Antibody substitutions against a HalOD1 output domain-containing protein

The target is a HalOD1 output domain-containing protein from Haloarculaceae: MADEGTVTHAVVSAVARAEGVDPTDVEPPLSESVDTEALERLFRDTRGHVTFEYKEYVVTVSSDGDVALEPLVT

The starting antibody Fv, numbered sequentially along each chain, is: VH: QVQLVQSGAEVKKPGASVKVSCKASGYTSIFLFIHWVRQAPGQGLEWMGWISLGRGGTNYTQMFQGRVTMTRDTSISTAYMEVSRLRSDDTAVYYCAREPSPFTFPFDLEVWGKGTTVTVSS VL: QSALTQPPSASGSPGQSVTISCTGTSSDVGGFDSVSWYQQHPGKAPKLMIYEVSKRPSGVPDRFSGSKSGNTASLTVSGLQAEDEADYYCSSGARGFTLVFGGGTKLTVL

Modelled complex:
């Protein structure tokens, strides 16, 4: 299966809900803003959370798949 | 069991400020937001904004920008909402509320405080 | 940032059904699957009855149901009981991570 990974899917799903679109319609792909493979590897055996910028958001995501979205303030 | 415990009633004069507290007990998470909602006597619910418990980021409704400040103290699981330059039409019950899970949007406010009555009179 | 439009009142007899509408725009009700409904008895904090258009929190009976079509959401209360007499508010998420409430509907059980 073309697996986005658990953390990647959680982030894209949160953004899709914030934008009122289907997750498959979120543009640009998360992989253009963060190394999604590295993100998944980081949480494979490690608990924690990471904060990064994606689109108009500040994204915080945990190893458990919890996501917080905040507006990116310029 | 999650509870939000709010500070007691306040009586203020026009031009003063008020700071209401909202202490969370039970399950809390840095991925949760505290929302503030007010209700003037005989009126409907009015969303004021939210504060992130984790990062302390805020988002205020446009009507209240410039007069509302939200802060939090993570060491005691407490959020604060301050309204400055009070007017008589700021008289209302001020509620804090939060969603049941870390997913912050869409907002479904499941847990509510009992409200804090703020009266602004000359 | 306008409030969602609800009828100011609704009524029904015990055992009947009543439907309360909540009309917004494509920037809120129409743009997101994020409509919630709150019940408020006098002097009490609001209670969440419906979230994500049609989902019920634990402990809310299935005689409370929600739906949406276009920019209009609906709360249906079937099998009306005296304790259902309360104010009902809809809410929706809106662009910019904001929330908007409807003006409220006073439901009277006759």
């Amino acid at each position: 299966m073309a697996d986005e990974g658990t953390v990647t899917h959680a982030v894209v799903s949160a953004v899709a809900r914030a934008e009122g679109v289907d997750p498959t319609d979120v543009e640009p792909p998360l992989s253009e803003s963060v190394d999604t493979e590295a993100l998944e590897r980081l949480f494979r055996d490690t608990r924690g959370h990471v904060t990064f910028e994606y689109k108009e958001y500040v994204v915080t995501v945990s190893s458990d798949g919890d996501v917080a979205l905040e507006p990116l303030v310029t | 069991q999650v509870q939000l415990v709010q500070s007691g009633a306040e009586v203020k004069k026009p031009g003063a400020s008020v700071k209401v507290s909202c202490k969370a007990s039970g399950y809390t998470s840095i991925f949760l937001f505290i929302h503030w909602v007010r209700q003037a006597p005989g009126q409907g619910l009015e969303w004021m904004g939210w504060i992130s418990l984790g990062r302390g980021g805020t988002n205020y409704t446009q009507m209240f920008q410039g007069r509302v400040t939200m802060t939090r103290d993570t060491s005691i699981s407490t959020a604060y909402m301050e309204v400055s330059r009070l007017r008589s039409d700021d008289t209302a019950v001020y509620y804090c509320a939060r969603e049941p899970s870390p997913f912050t949007f869409p907002f479904d406010l499941e847990v509510w405080g009992k409200g804090t009555t703020v009266t602004v009179s000359s | 940032q306008s409030a969602l439009t609800q009828p100011p009142s609704a009524s029904g007899s015990p055992g009947q059904s009543v439907t309360i509408s909540c009309t917004g725009t494509s920037s809120d009700v129409g743009g997101f699957d994020s409509v919630s409904w709150y019940q408020q008895h006098p002097g009490k904090a609001p209670k969440l009855m419906i979230y994500e258009v049609s989902k019920r929190p634990s402990g809310v009976p299935d005689r409370f149901s929600g739906s949406k079509s276009g920019n209009t959401a609906s709360l249906t209360v079937s099998g009306l009981q005296a304790e259902d007499e309360a104010d009902y508010y809809c809410s929706s998420g809106a662009r910019g991570f904001t929330l908007v409430f409807g003006g409220g509907t006073k439901l009277t059980v006759l």

All structures and binding changes here are computed predictions, not laboratory measurements.

1. Q: Is the heavy F105I/light F97T candidate predicted to bind better than the starting design? A: No, it is predicted to bind far more poorly. Heavy F105 rests against target R17 and A18, while light F97 lies among target A18, Y57, L69, E70 and P71. With both rings gone, the antibody cannot be placed reliably. The smaller side chains probably cover this surface less well, though either substitution could be responsible. The starting sequence remains the working design.

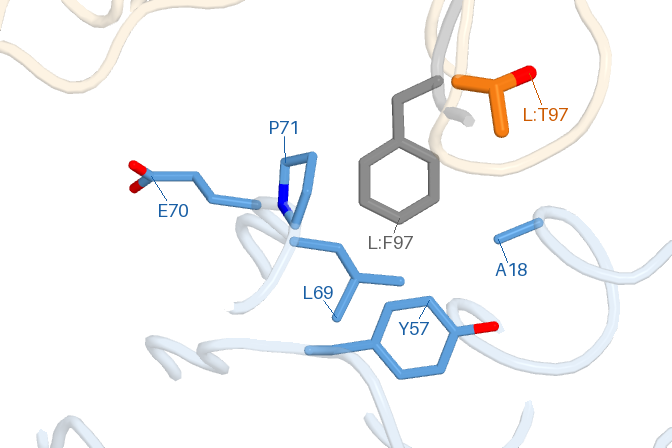
Light F97T laid onto the earlier pose, with the old side chain gray, the new one orange, and target A18, Y57, L69, E70 and P71 blue. Throughout, dashed lines are the polar contacts of just the one model drawn; some don't hold up in repeat predictions, and the text doesn't count them.

2. Q: Is light F32I/G96L a stronger binder in the prediction? A: No, it is expected to bind about as well. Light F32 touches target A18, E19 and G20, whereas isoleucine keeps only G20. Light L96 reaches target A18 and Y57, where glycine has no lasting contact. The loss and gain may offset each other, and neither substitution is kept.

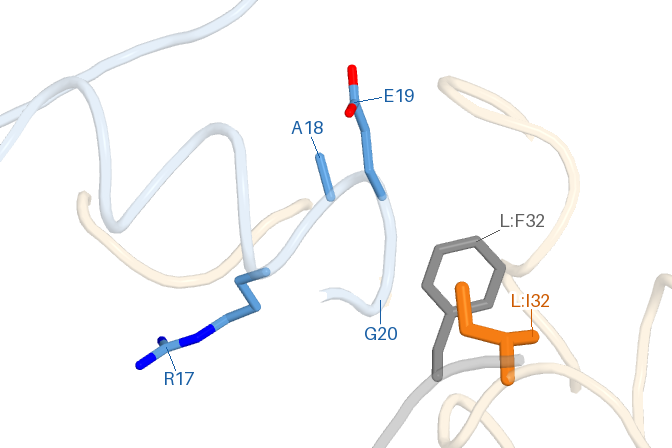
Light F32I beside target R17, A18, E19 and G20.

3. Q: Does heavy F31I/R55I strengthen predicted binding? A: No, predicted binding gets weaker. Heavy F31 spreads over target strand residues T60 to S62 and D66 to A68. Heavy R55 lies against target V58 and forms a salt bridge with E70. The candidate's position is uncertain, but isoleucine offers neither a broad ring nor a positive charge, so either loss could matter.

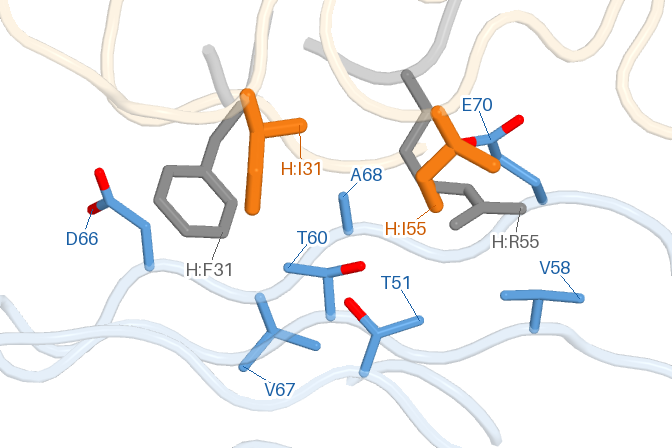
Heavy F31I/R55I with target V58, T60, D66, V67, A68 and E70.

4. Q: Is heavy T104H/light F32Y expected to bind more poorly than the working design? A: No, it is modelled as equivalent. Heavy T104 only grazes target V67 to L69, while histidine sits against L69 and hydrogen-bonds to its backbone. Tyrosine at light 32 keeps target A18 but gives up E19 and G20. A new hydrogen bond need not bring a net gain, and the pair is dropped.

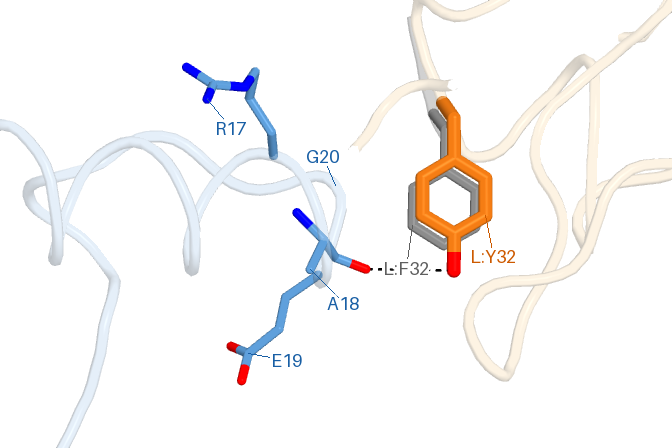
Light F32Y beside target R17, A18, E19 and G20.

5. Q: Would you expect heavy G54L/light R95N to bind better than the working design? A: Yes, it is predicted to be the better binder. Leucine at heavy 54 brushes target H49 and T60, where glycine makes no regular contact. Asparagine at light 95 gives up arginine's faint contact with target E19. Such small changes do not readily explain the gain. Both substitutions enter the working design.

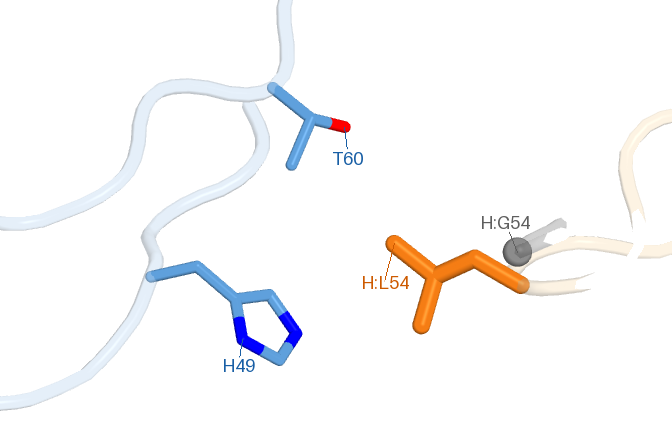
Heavy G54L near target H49 and T60.

6. Q: Is heavy E99Q/light A94G modelled as a stronger binder? A: No, it is modelled as weaker. Heavy 99 has no consistent target contact in either form, and light 94 gains only a glancing one with target A18. Elsewhere, heavy S52 gains a hydrogen bond to target E70 and heavy L54 settles on target T60, while heavy I30, F31 and F33 lose target H49, V61 and A68, respectively. The effect seems indirect, and the pair is set aside.

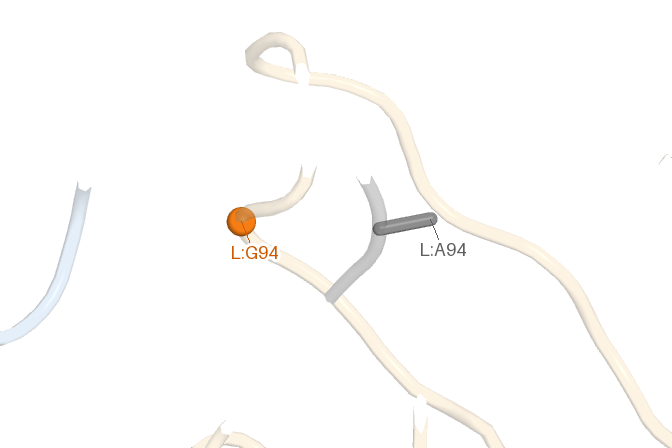
Light A94G, with the old binder laid onto the new pose and no target residue close enough to draw.

7. Q: Does heavy G57L/light A94G strengthen computed binding? A: Yes, computed binding strengthens. Heavy G57 only skims target E70, whereas leucine lies against P71 and T74. Light 94 has no stable contact before or after. As the antibody shifts, heavy W50 reaches target T74, and heavy S52 and R55 gain hydrogen bonds to target E70 and the P71 backbone, respectively. Heavy I30 loses target H49, and heavy F31 loses target V61 and S62. Better coverage of the target's C-terminal stretch plausibly outweighs these losses. Both substitutions are carried forward.

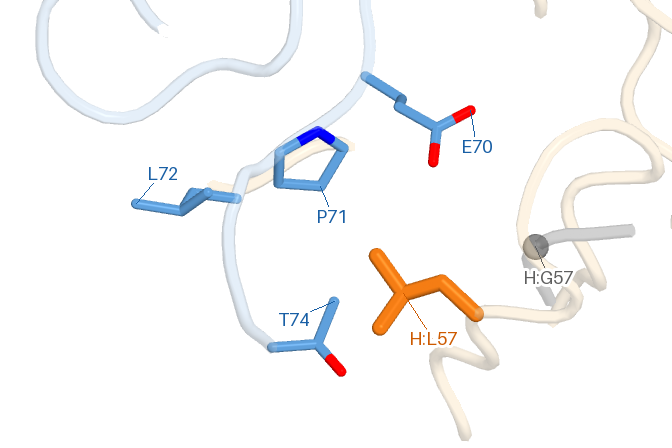
Heavy G57L with target E70, P71, L72 and T74.

8. Q: Is heavy T58S/N59S predicted to be a poorer binder than the working design? A: Yes, predicted binding is far poorer. Heavy T58 makes a backbone hydrogen bond to target T74, and heavy N59 presses against the same residue. Of the two serines, heavy S58 hardly reaches it and heavy S59 has no regular contact. Trimming side chains may disturb even a backbone bond by changing how the loop sits.

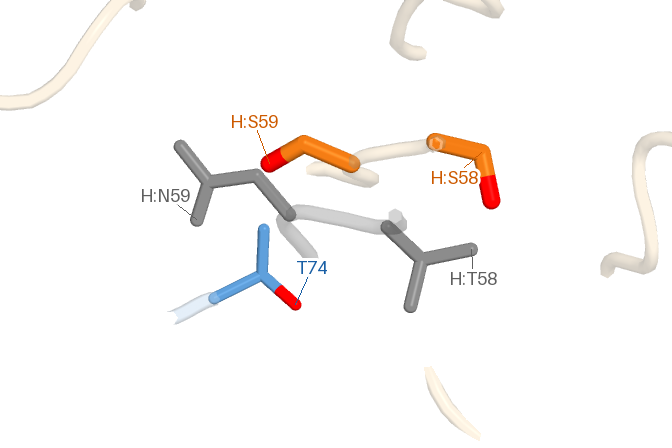
Heavy T58S/N59S beside target T74.

9. Q: Does heavy S52R/F103I come out as a better binder than the working design? A: No, it is predicted to be much poorer. Heavy S52 hydrogen-bonds to target E70, and heavy F103 now covers target S62, D66, V67 and A68. No dependable arrangement emerges for the candidate. Arginine may crowd a small space, isoleucine may fail to replace the ring, or both.

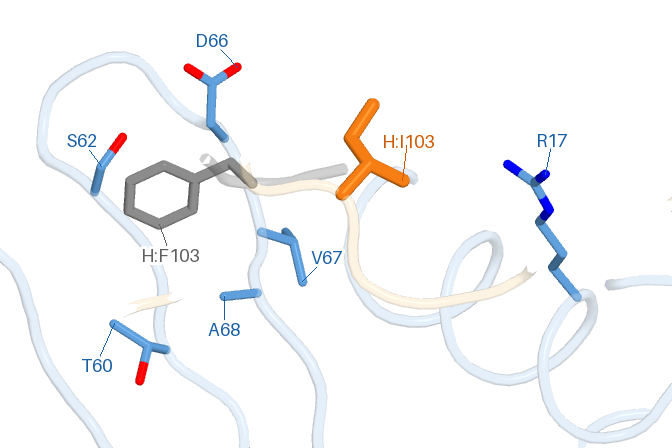
Heavy F103I laid onto the earlier pose, with target R17, T60, S62, D66, V67 and A68.

10. Q: Is heavy R55Q/light F32L expected to be a stronger binder? A: No, it is expected to be far weaker. Heavy R55 touches target V58, pairs with E70 and hydrogen-bonds to the backbone of P71 and L72. Light F32 meets target E19 and G20. The candidate's placement is too uncertain to assign contacts. Shorter, uncharged glutamine is the likelier cause, since earlier candidates tolerate changes at light 32.

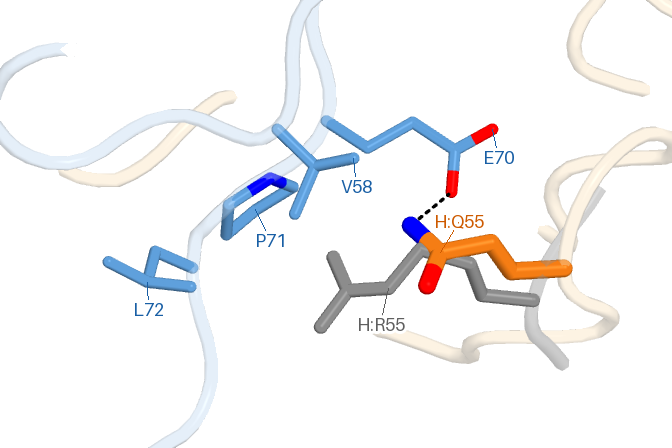
Heavy R55Q with target V58, E70, P71 and L72.

11. Q: Does heavy S52G/E99Q strengthen modelled binding? A: Yes, modelled binding strengthens. Glycine at heavy 52 gives up serine's hydrogen bond to target E70 and only grazes it. Heavy 99 still has no lasting contact, and heavy F105 loses target A18. The contacts do not explain the gain. Both substitutions join the working design, so heavy E99Q, like light A94G, fares differently in different company.

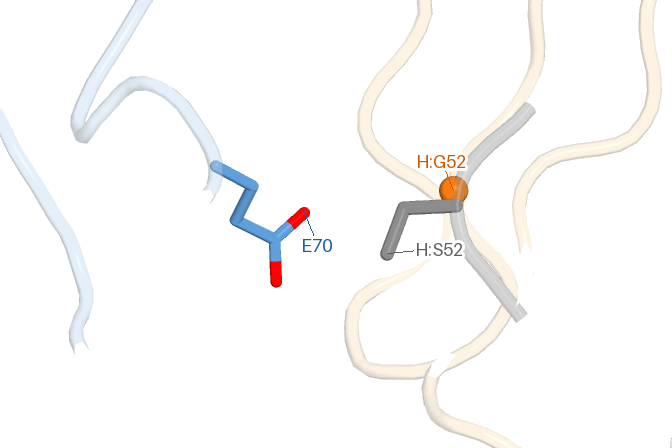
Heavy S52G beside target E70.

12. Q: Is heavy L54Y/light G96N a poorer binder in the prediction? A: No, it is predicted to be equivalent. Heavy L54 leans on target E70, whereas tyrosine meets target T51. Light 96 makes no consistent contact either way, and heavy F105 regains target A18. This looks like an even exchange, and the working design stands.

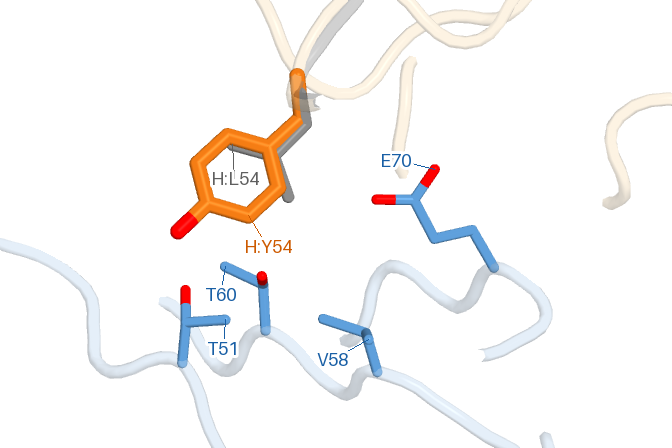
Heavy L54Y with target T51, V58, T60 and E70.

13. Q: Would you expect heavy G52N/R55N to bind better than the working design? A: No, predicted binding is far poorer. Heavy G52 and R55 both sit by target E70, but the candidate docks differently, with heavy N52 and N55 hydrogen-bonding to the backbone of target A18 and E19, respectively. These bonds apparently cannot make up for the earlier arrangement, including arginine's salt bridge.

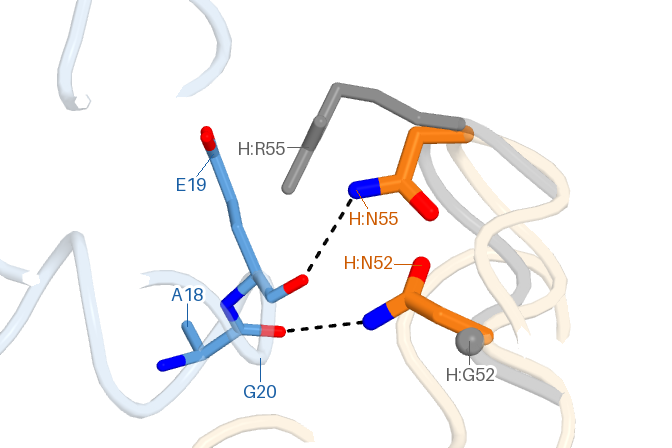
Heavy G52N/R55N with target A18, E19 and G20, the old binder laid onto the new pose.

14. Q: Is heavy R55Y/light E52D computed to be a stronger binder? A: No, it is computed to be much weaker. Tyrosine at heavy 55 keeps target V58 but loses the E70 salt bridge and the backbone bonds to P71 and L72. Light D52 retains glutamate's salt bridge with target R17, though not its packing. Heavy L54 and light F97 also lose target E70, while heavy L57 gains target V73. Bulk alone seems a poor replacement for arginine's charge and hydrogen bonding.

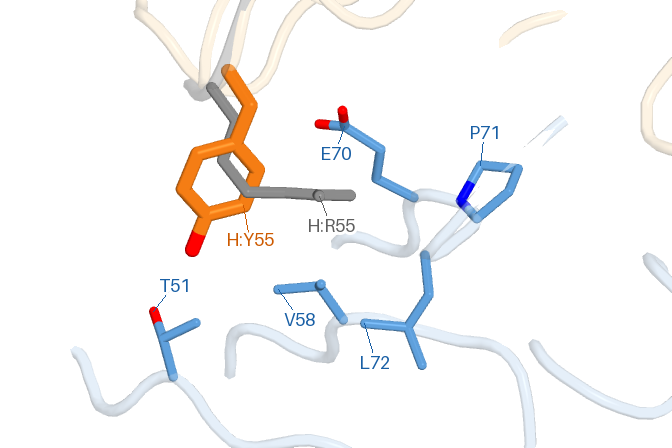
Heavy R55Y with target T51, V58, E70, P71 and L72.

15. Q: Does heavy F31N/F103N strengthen predicted binding? A: No, predicted binding weakens. Heavy F31 lies on target H49 and T60, whereas asparagine meets A68. Heavy N103 touches target D66 and hydrogen-bonds to it and to the V67 backbone, but lacks the ring's contacts with target S62 and A68. The new polar bonds probably do not repay the loss of buried aromatic surface.

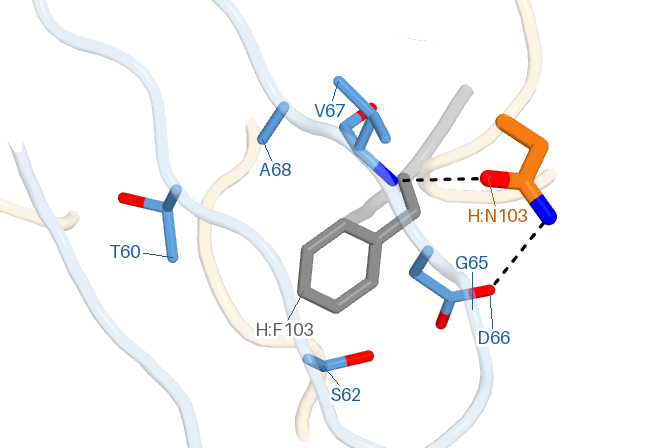
Heavy F103N with target T60, S62, G65, D66, V67 and A68.

16. Q: Is heavy P102T/light G94M modelled as a poorer binder than the working design? A: Yes, it is modelled as far poorer. Heavy 102 trades a faint contact with target A68 for one with D66, and methionine at light 94 loses glycine's slight touch on target A18. Despite some gains elsewhere, heavy W50 loses target T74, heavy L54 loses target E70, and heavy R55 loses its bond to target P71. Replacing proline and glycine may reshape the loops and unsettle these distant contacts.

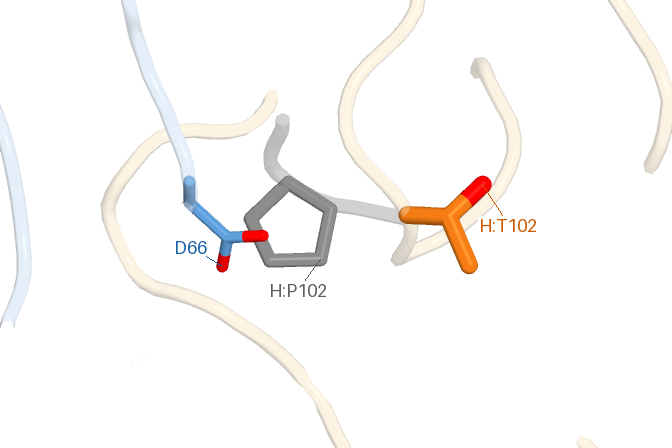
Heavy P102T with target D66, the old binder laid onto the new pose.

17. Q: Is heavy F103I/light G94L predicted to bind better than the working design? A: No, it is predicted to bind far more poorly. Heavy F103 spans target S62 and D66 to A68, while isoleucine merely brushes V67. Leucine at light 94 loses the faint contact with target A18. The antibody shifts, bringing heavy F31 onto target S62 and D66 but costing the same heavy W50, L54 and R55 contacts as in candidate 16. That shared pattern suggests bulk at light 94 contributes alongside the missing ring.

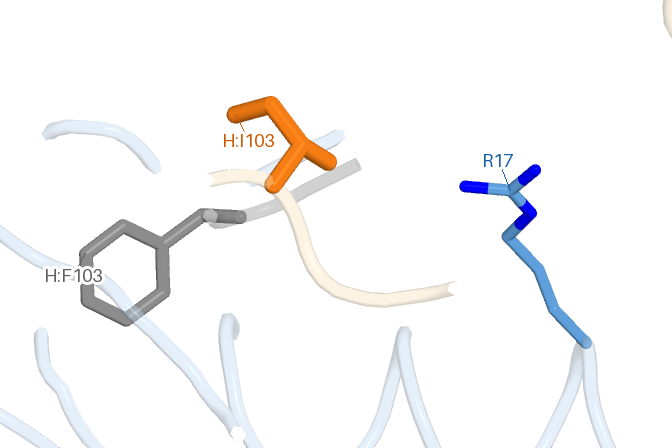
Heavy F103I with target R17, the old binder laid onto the new pose.

The best design is candidate 11, which carries heavy S52G/G54L/G57L/E99Q and light A94G/R95N. It is predicted to bind far better than the start, with a confidently modelled interface. Its sequence is: VH: QVQLVQSGAEVKKPGASVKVSCKASGYTSIFLFIHWVRQAPGQGLEWMGWIGLLRGLTNYTQMFQGRVTMTRDTSISTAYMEVSRLRSDDTAVYYCARQPSPFTFPFDLEVWGKGTTVTVSS VL: QSALTQPPSASGSPGQSVTISCTGTSSDVGGFDSVSWYQQHPGKAPKLMIYEVSKRPSGVPDRFSGSKSGNTASLTVSGLQAEDEADYYCSSGGNGFTLVFGGGTKLTVL

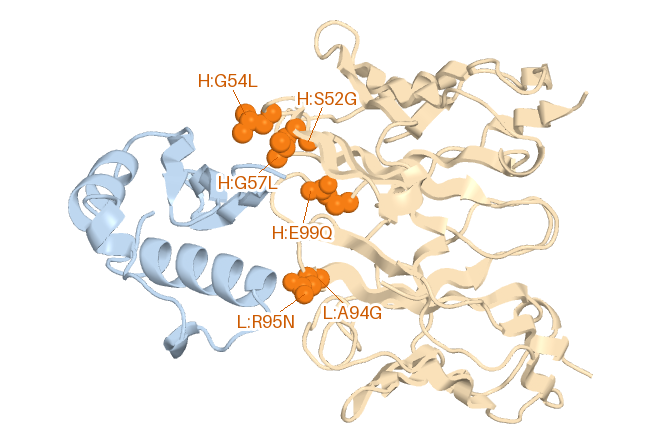
The final complex, with the target pale blue, the binder pale orange and side chains that differ from the start as orange spheres.

What does this target want from a binder? Because substitutions come in pairs, preferences at single positions are inferences. The predictions favor arginine at heavy 55, pairing with target E70 and bonding to the backbone of P71 and L72. Nearby, they favor leucine at heavy 57, with heavy W50, T58 and N59 helping to cover target P71 and T74. They also favor aromatic rings at heavy 31 and 103 on the target's strands, and keeping heavy F105 and light F97 beside its helix, where acidic heavy D108 and light E52 pair with target R17.

Light 32, light 96 and heavy 54 allow some variety, while heavy 52 and light 94 seem best kept small. The predictions argue against neutralizing heavy R55, shortening heavy T58 and N59 together, adding bulk at light 94, or trading the central rings for smaller side chains, even ones that add hydrogen bonds.